# A Minibinder Against a Nucleotidyltransferase Domain

Target: nucleotidyltransferase domain-containing protein from Salinibacter ruber

Target sequence: MTVSATNRSKTPPDTSQFARRIIKRLRGIGVRKIILFGSQVWGEPHSDSDLDVLVVLGDSEDPRTSAEKAALYRRVSRPLRDLQREWPLDLLVHSEGMHRNFRARDSAFVRKVLDEGKVIYDASD

Starting binder sequence: MTKEEREKLKKYLLKGLRKAYKKYYELPDQRFDYDQQIAFWLQEMKDNGFPDEEIKREAKKIKKEVS

In silico complex, binder last:
Amino acid sequence: MTVSATNRSKTPPDTSQFARRIIKRLRGIGVRKIILFGSQVWGEPHSDSDLDVLVVLGDSEDPRTSAEKAALYRRVSRPLRDLQREWPLDLLVHSEGMHRNFRARDSAFVRKVLDEGKVIYDASD
Amino acid sequence: MTKEEREKLKKYLLKGLRKAYKKYYELPDQRFDYDQQIAFWLQEMKDNGFPDEEIKREAKKIKKEVS
């Protein structure tokens, strides 16, 4: 077991511990679902790889402008700011409507996220 | 804010914007999923008082660099 502050940016975090911290930081903002995906989850880690995180917000209207799109993102990114300094996160933030459109898309990326992503939080559970 | 604080903030915001554009162009099957990050960083520059023409110029430079 080795933890080194001098190599923090090059050592992937324990994704289970980071998952618990993500869930804790996002309490109270209306999260419906959180999915971890990408190389850190699928067994393809790189020393510089971000942790890919998809957050679905249940109480959000679908954004219609760039400013509304940015505000939706900020609603999730702001509570996670300190975590992003420890390990860079690559966030995708969906309203319910955006997530329905995502799920309906016929693409390999979508299928892999939905089929092989790690659901770490689901409000319906 | 001071000129020095403004330049530090600009560098930080452009680092985020560049990273978002890089992903947008490197992952073409995922472009619709990552344009939100671009929108976020552009809006952060606006919200911090950077003029539209400066934002457009920097974005054009980044797009040329990473696309």
């Amino acid at each position: 077991m080795t933890v080194s502050a001098t190599n923090r940016s090059k050592t992937p975090p324990d994704t289970s511990q980071f998952a618990r911290r993500i869930i804790k930081r996002l309490r109270g903002i209306g999260v419906r679902k959180i999915i971890l995906f990408g190389s850190q989850v699928w067994g393809e880690p790189h020393s510089d790889s971000d942790l890919d995180v998809l957050v679905v917000l249940g109480d959000s209207e679908d954004p219609r402008t760039s400013a509304e799109k940015a505000a939706l993102y900020r609603r999730v990114s702001r509570p996670l700011r300190d975590l992003q300094r420890e390990w860079p996160l690559d966030l995708l933030v969906h309203s319910e409507g955006m997530h329905r459109n995502f799920r309906a898309r016929d693409s390999a990326f979508v299928r892999k996220v939905l089929d092989e992503g790690k659901v770490i939080y689901d409000a319906s559970d | 804010m001071t000129k020095e604080e403004r330049e530090k903030l600009k560098k930080y915001l452009l680092k985020g914007l560049r990273k978002a554009y890089k992903k947008y162009y490197e992952l073409p099957d995922q472009r619709f999923d990552y344009d939100q990050q671009i929108a976020f960083w552009l809006q952060e520059m606006k919200d911090n008082g950077f003029p539209d023409e400066e934002i457009k110029r920097e974005a054009k430079k980044i797009k040329k660099e990473v696309s």

All structures and outcomes here are computed: each change in binding is a prediction, not a measurement.

## The helix 2 face near target S66 and R74

Problem: Would A39K plus E44D hurt how this binder sticks to the target?

Solution: Yes, the pair is predicted to hurt, so the baseline stays the starting design. Both positions sit on binder helix 2. A39 packs against the target's S66, and K39 still does. E44 forms a salt bridge with target R74, and D44, also acidic but shorter, keeps it. The contacts look the same before and after, so they don't explain the loss.

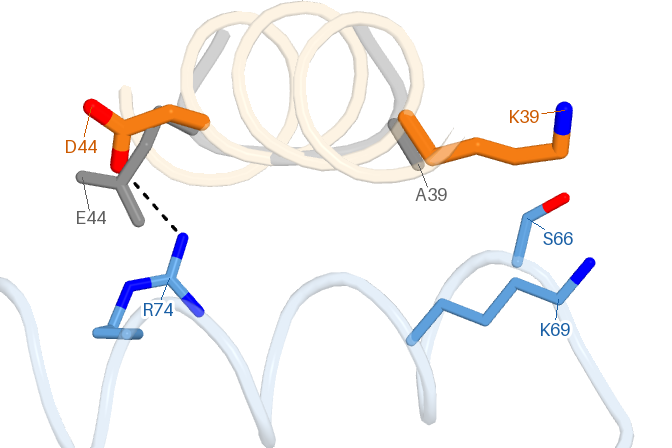
Close-up of A39K and E44D near target residues S66, K69 and R74, with the old side chains gray, the new ones orange and the target's residues blue. Dashes in these pictures mark polar contacts in a single prediction; some don't hold up in repeat predictions, and the text doesn't count them.

## The helix 2 face near target D90 and L91

Problem: Do F32W and Q37R together strengthen or weaken the complex with the target?

Solution: They weaken it, by prediction, and the baseline is unchanged. At the start of helix 2, F32 only grazes target R105, and W32 does no more. Further along, Q37 packs on target Y73, hydrogen-bonds to D90 and also hydrogen-bonds to the backbone of L91. R37 keeps Y73 and meets D90 through a salt bridge, but the L91 bond is gone. The neighboring Q36 also loses its packing on target K69 and its hydrogen bond to that residue's backbone. A likely reason is that a charge match with D90 doesn't make up for the other polar contacts.

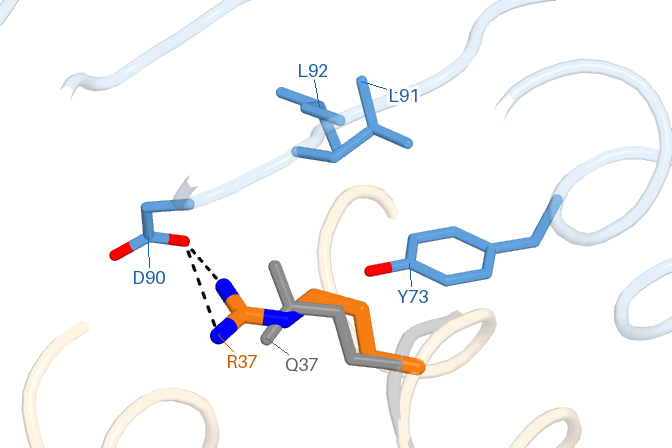
Close-up of Q37R with target residues Y73, D90, L91 and L92.

Problem: Classify the effect of K19N, F32W and Q37V, made together, on interface affinity: enhancing, neutral or detrimental?

Solution: Detrimental, according to the prediction; the baseline holds. K19, on helix 1, forms a salt bridge with target D50, while N19 hydrogen-bonds to D90 instead. W32 again only brushes R105. V37 still packs on Y73 but loses the hydrogen bonds to D90 and the L91 backbone, as expected of a side chain with no polar group. The binder's K23 picks up a salt bridge with target D52, which evidently isn't enough to compensate. The mutant doesn't show which mutation costs the most.

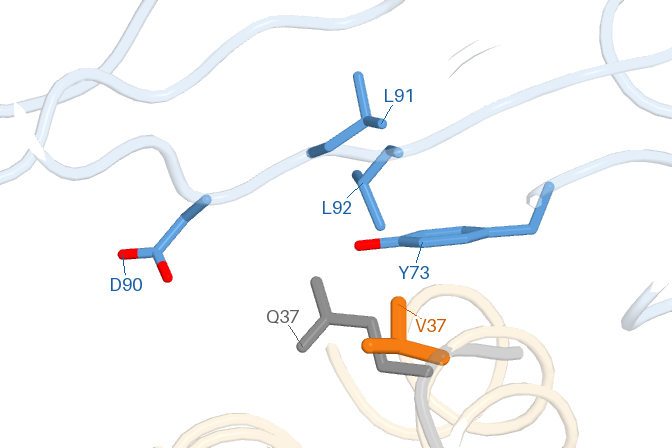
Close-up of Q37V with target residues Y73, D90, L91 and L92.

## The middle of helix 2 against target K69, Y73 and R74

Problem: When you have a moment, I would like to know how the variant with Y34S, A39L and E44F compares with the baseline in its affinity for the target.

Solution: It is predicted to fall short, so the baseline carries on. Y34 packs on target L92, and the much smaller S34 hardly reaches it. L39 keeps S66 and adds packing on K69. F44 gives up the salt bridge with R74 and makes only a slight contact with R81. Elsewhere, Q36 loses its hydrogen bond to the K69 backbone and F40 its packing on A70. One plausible cost is the missing negative charge at position 44, since phenylalanine can't pair with an arginine in that way.

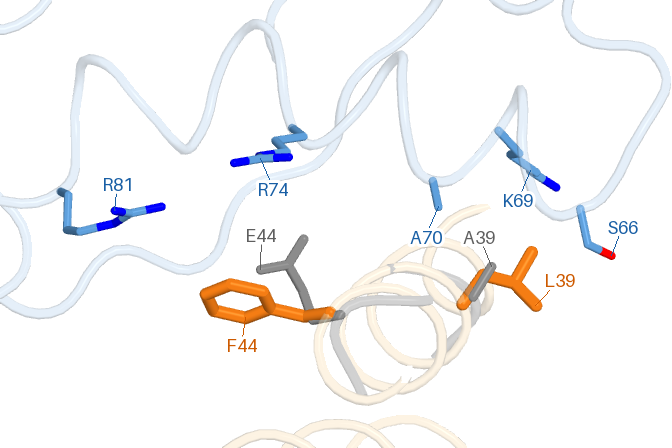
Close-up of A39L and E44F with target residues S66, K69, A70, R74 and R81.

Problem: Would Q36R, F40Y and E44M hurt how this binder sticks to the target?

Solution: Yes, and the predicted loss is large; the baseline stays. In the baseline, Q36 packs on target K69, Y73 and V93 and hydrogen-bonds to the backbones of K69 and V93. F40 packs on A70, Y73 and R74, and E44 pairs with R74. The model can't place this mutant reliably, so its new contacts can't be read. R36 would bring a positive charge close to the target's K69, which may contribute, but the mutations aren't separated.

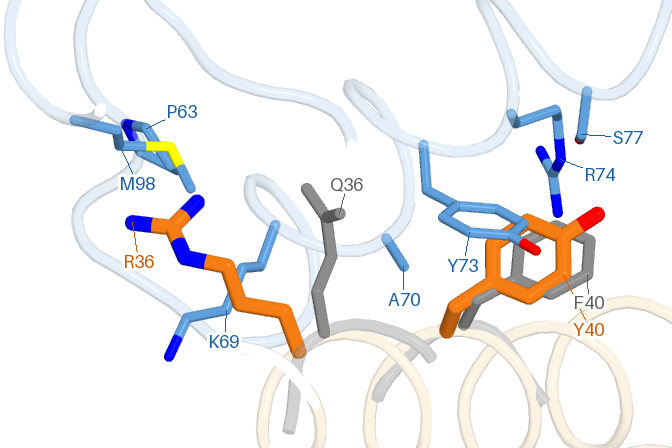
Close-up of Q36R and F40Y, with the variant laid onto the earlier design's pose, near target residues P63, K69, A70, Y73, R74, S77 and M98.

Problem: Do Q37A, A39L and E44Q strengthen or weaken the complex with the target?

Solution: They are predicted to weaken it severely, and the baseline is kept. Q37 supplies the contacts with target Y73, D90 and the L91 backbone, A39 touches S66, and E44 holds R74. No trustworthy placement emerges for the mutant, so what replaces these contacts is unknown. It is reasonable to suspect lost polar and charged partners: A37 has no polar group in its side chain, and Q44 has no charge.

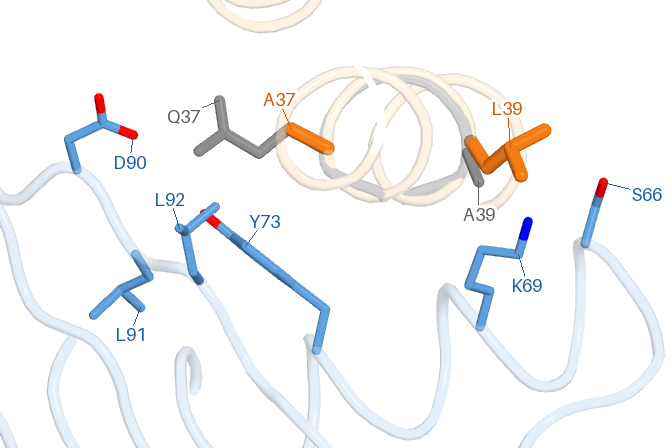
Close-up of Q37A and A39L, with the variant laid onto the earlier design's pose, near target residues S66, K69, Y73, D90, L91 and L92.

Problem: Classify the effect of D35E with F40L on interface affinity: enhancing, neutral or detrimental?

Solution: Strongly detrimental, the model predicts, so the baseline remains. D35 forms a salt bridge with target K69; E35 has the same charge but finds no steady partner. F40 packs on A70, Y73 and R74, whereas L40 reaches K69 and Y73. The whole binder shifts. K23 gains a salt bridge with D52, F32 packs on R105 and W41 on Y73, but Y34 leaves L92 and Q36 leaves K69. Leucine is smaller than phenylalanine and not aromatic, which may leave this part of the interface poorly filled, though D35E could share the blame.

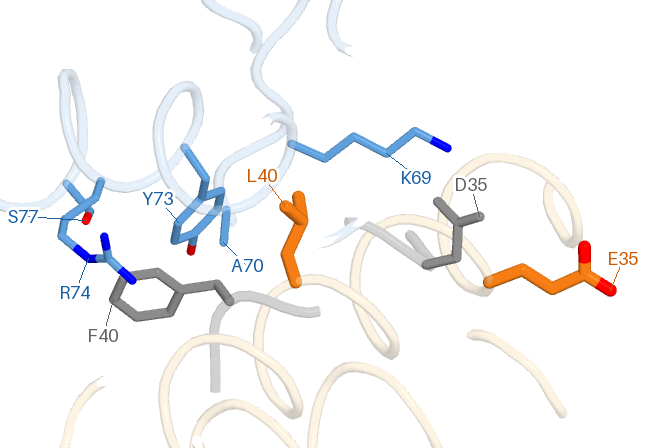
Close-up of F40L and D35E with target residues K69, A70, Y73, R74 and S77.

Problem: When you have a moment, I would like to know how the Q37M and F40L variant compares with the baseline in its affinity for the target.

Solution: It falls far short in the prediction, and the baseline is unchanged. The positions at stake are Q37, with its contacts to target Y73, D90 and the L91 backbone, and F40, which packs on A70, Y73 and R74. The mutant's position on the target is too uncertain for its contacts to be described. Methionine is about as long as glutamine but can't replace its polar amide, which is a possible reason for part of the loss.

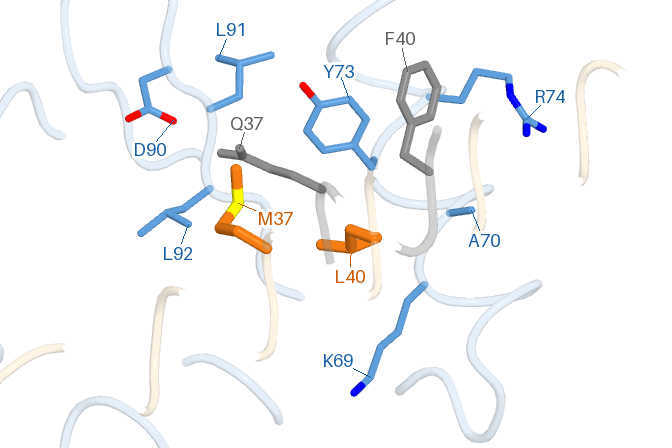
Close-up of Q37M and F40L with target residues K69, A70, Y73, R74, D90, L91 and L92.

Problem: Would F32L, F40H and E44I hurt how this binder sticks to the target?

Solution: Yes, by a wide margin in the prediction; the baseline stands. F32 hardly touches the target here, so there is little contact to lose at that position. F40 packs on target A70, Y73 and R74, and E44 forms the salt bridge with R74. The mutant gets no dependable pose. H40 is more polar than phenylalanine and I44 is uncharged, so both may suit their surroundings less well, but the mutant can't say which matters more.

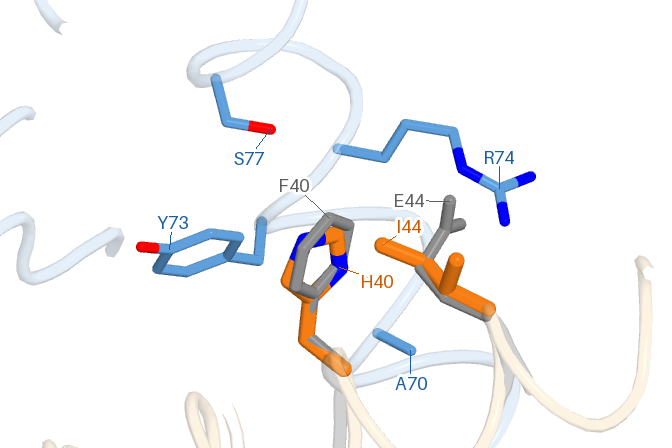
Close-up of F40H and E44I, with the variant laid onto the earlier design's pose, near target residues A70, Y73, R74 and S77.

## Helix 1 and the acidic patch at target D50 and D90

Problem: Do K19N, K23V and Q37Y strengthen or weaken the complex with the target?

Solution: They weaken it greatly, according to the prediction, and the baseline is retained. On helix 1, K19 forms a salt bridge with target D50, and K23 both packs on D90 and pairs with its charge. Q37, on helix 2, also reaches D90. The mutant can't be placed with confidence, so its contacts remain unknown. The likeliest inference is that removing positive charge opposite acidic residues is costly, with Q37Y as a possible further cause.

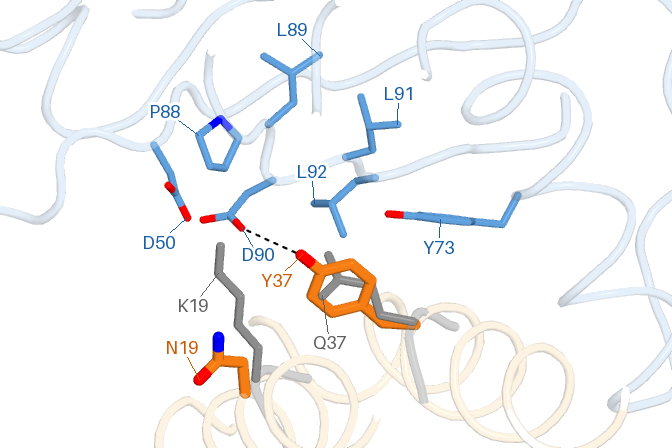
Close-up of Q37Y and K19N with target residues D50, Y73, P88, L89, D90, L91 and L92.

## Back along helix 2, from target S66 to M98

Problem: Classify the effect of A39E and F40W on interface affinity: enhancing, neutral or detrimental?

Solution: Detrimental, and heavily so in the prediction; the baseline doesn't move. E39 still packs on target S66, as A39 does. W40 keeps Y73 but loses F40's packing on A70 and R74. Tryptophan is aromatic too, but larger, so its bulk may fit poorly here. A39E may also contribute.

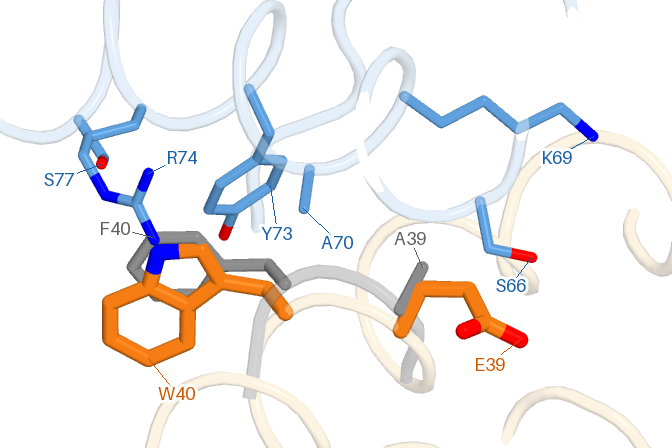
Close-up of F40W and A39E with target residues S66, K69, A70, Y73, R74 and S77.

Problem: When you have a moment, I would like to know how the variant with Y34R, Q36Y and D47E compares with the baseline in its affinity for the target.

Solution: It is predicted to fall short, and the baseline stays in place. R34 keeps Y34's packing on target L92 and adds a salt bridge with D90. Y36 gives up the contacts with Y73 and V93 and the backbone hydrogen bonds, packing instead on P63, K69 and M98. E47, near the end of the helix 2 contact face, keeps D47's salt bridge with R74. F32 now packs on R105. With gains and losses side by side, the contacts don't settle why the mutant does worse.

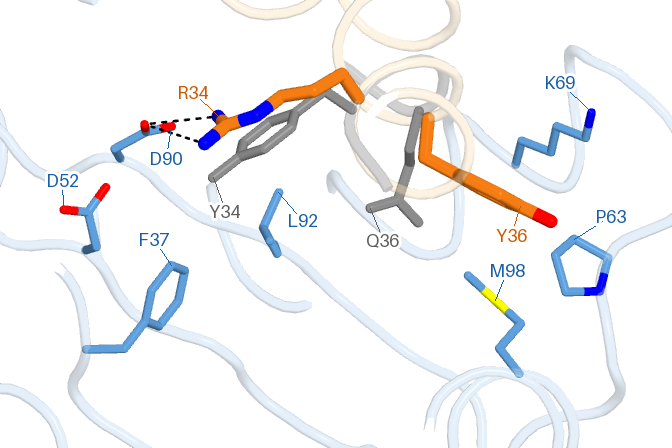
Close-up of Q36Y and Y34R with target residues F37, D52, P63, K69, D90, L92 and M98.

Problem: Would L13Y with Q36M hurt how this binder sticks to the target?

Solution: No, the pair should help, by prediction, and this mutant becomes the new baseline. Position 13, on helix 1, has no steady contact with the target before or after. M36 trades Q36's backbone hydrogen bonds and its packing on Y73 for packing on K69, L72, V93 and M98. F40 loses its contact with A70. Methionine's nonpolar side chain probably suits the nonpolar L72, V93 and M98, though an indirect effect of L13Y can't be excluded.

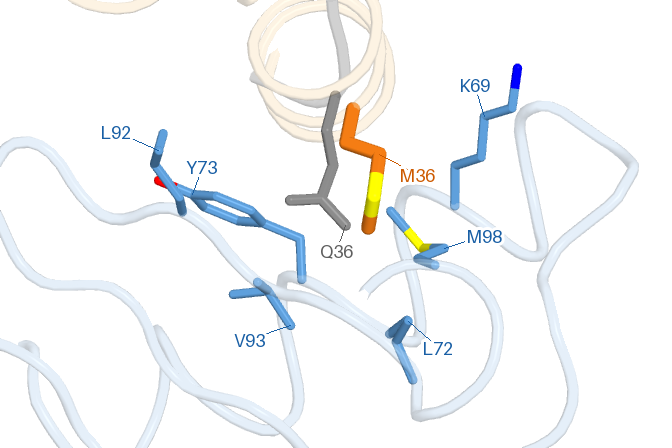
Close-up of Q36M with target residues K69, L72, Y73, L92, V93 and M98.

## The start of helix 2 and the loop before it

Problem: Do F32K and Q37F strengthen or weaken the complex with the target?

Solution: They are predicted to weaken it greatly, so the baseline with Y13 and M36 is kept. In that baseline F32 packs on target M98, but K32 only skims R105. F37 holds on to Y73 and loses D90 and the L91 backbone. Y34 also loses its hydrogen bond to D90 and its packing there. In return K19 pairs with D90, while D33 pairs with R105 and packs on F102. A fair inference is that phenylalanine can't replace glutamine's hydrogen bonds, with F32K a possible second cost.

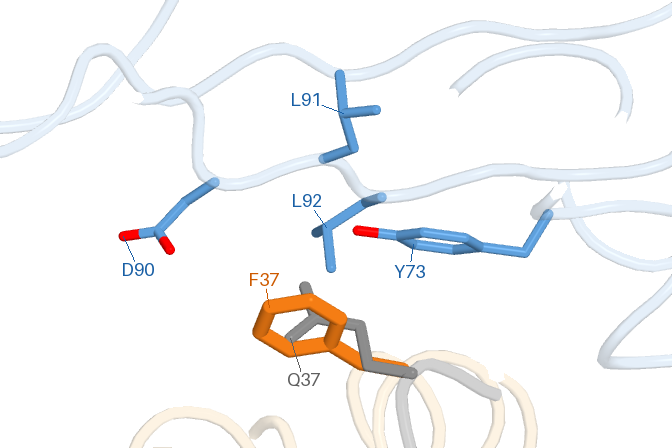
Close-up of Q37F with target residues Y73, D90, L91 and L92.

Problem: Classify the effect of L9I, F32M and D33R on interface affinity: enhancing, neutral or detrimental?

Solution: Enhancing, the model predicts, and all three mutations pass into the new baseline. Position 9, on helix 1, makes no steady contact either way. M32 drops F32's packing on target M98. D33 packs on L92 and hydrogen-bonds to H94; R33 keeps L92, adds packing on F37, forms salt bridges with D52 and D90, and hydrogen-bonds to the D90 backbone. Y34 loses its packing on L92. Swapping a negative side chain for a positive one beside acidic residues is the likely source of the gain, although the mutant doesn't isolate D33R.

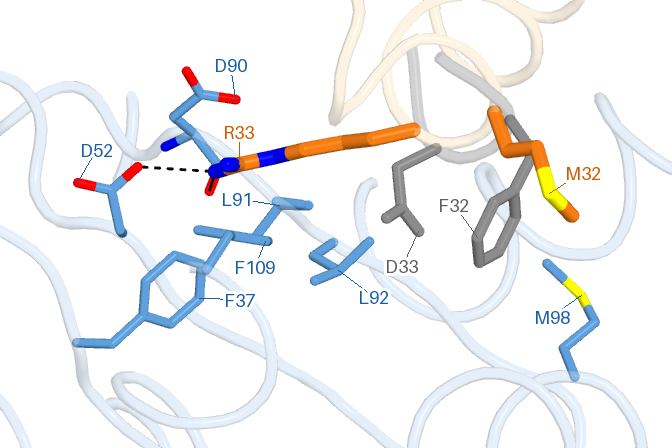
Close-up of D33R and F32M with target residues F37, D52, D90, L91, L92, M98 and F109.

Problem: When you have a moment, I would like to know how the Q30L and Y34F variant compares with the baseline in its affinity for the target.

Solution: It falls far short in the prediction, and the baseline is left as it was. Q30, in the loop before helix 2, packs on target F109, and so does L30. Y34 packs on D90 and hydrogen-bonds to it, while F34 has no steady contact. R33 also loses its salt bridge with D90 and the hydrogen bond to that residue's backbone, though K23 gains a salt bridge there. Phenylalanine lacks tyrosine's hydroxyl, which may explain the lost hydrogen bond; Q30L could still play a part.

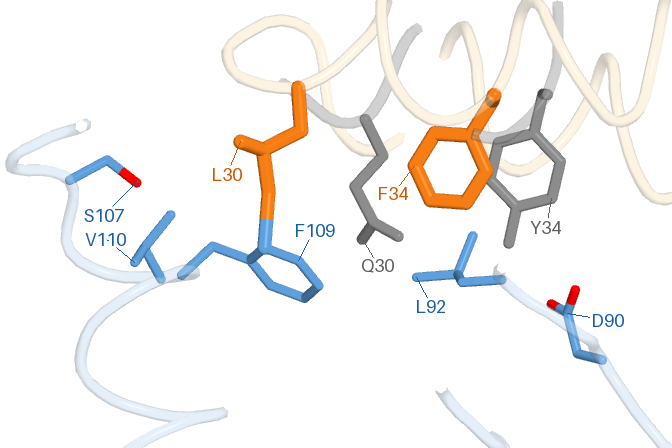
Close-up of Q30L and Y34F with target residues D90, L92, S107, F109 and V110.

## The whole interface

The best design is therefore the baseline carrying L9I, L13Y, F32M, D33R and Q36M, with predicted binding far better than the starting design's.

Final binder sequence: MTKEEREKIKKYYLKGLRKAYKKYYELPDQRMRYDMQIAFWLQEMKDNGFPDEEIKREAKKIKKEVS

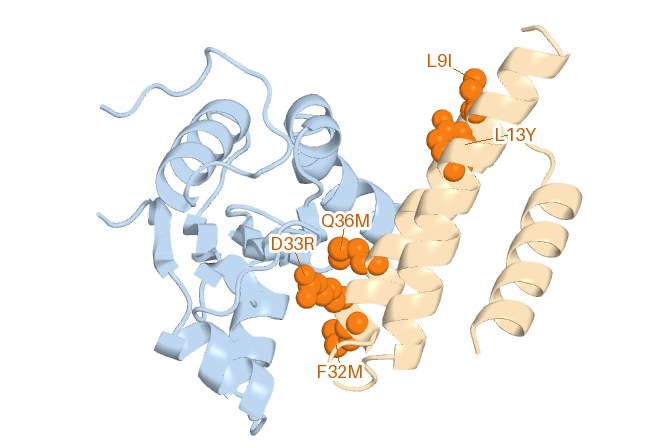
The whole final complex, with the target pale blue, the binder pale orange and the side chains that differ from the start shown as orange spheres.

## What this target wants from a binder

The predictions favor positive charge facing the target's acidic residues. R33 pairs with D52 and D90, and K19 with D50. Mutants that lose K19 or K23 do worse, always alongside other changes.

Beside this patch, the predictions favor Q37 for its mix of packing on Y73 and hydrogen bonds to D90 and the L91 backbone. Arginine, valine, alanine, methionine, tyrosine and phenylalanine all appear in weaker predicted mutants, though never alone. Y34 is also worth keeping for its contacts with D90.

In the middle of helix 2, position 36 appears to want a flexible nonpolar side chain: methionine comes with a predicted gain, arginine and tyrosine with losses. F40 looks hard to replace, since tyrosine, leucine, histidine and tryptophan all come with large predicted losses, again in combinations. A39 is best left small, although its larger replacements were never tested alone.

Negative charge belongs opposite the target's basic residues: D35 facing K69, and E44 and D47 facing R74. Keeping the charge isn't always enough, because mutants with E35, D44 or E47 also do worse in the predictions. What to avoid, then, is removing a charged partner, giving up Q37's polar contacts or resizing F40, and any of these is best tested as a single mutation.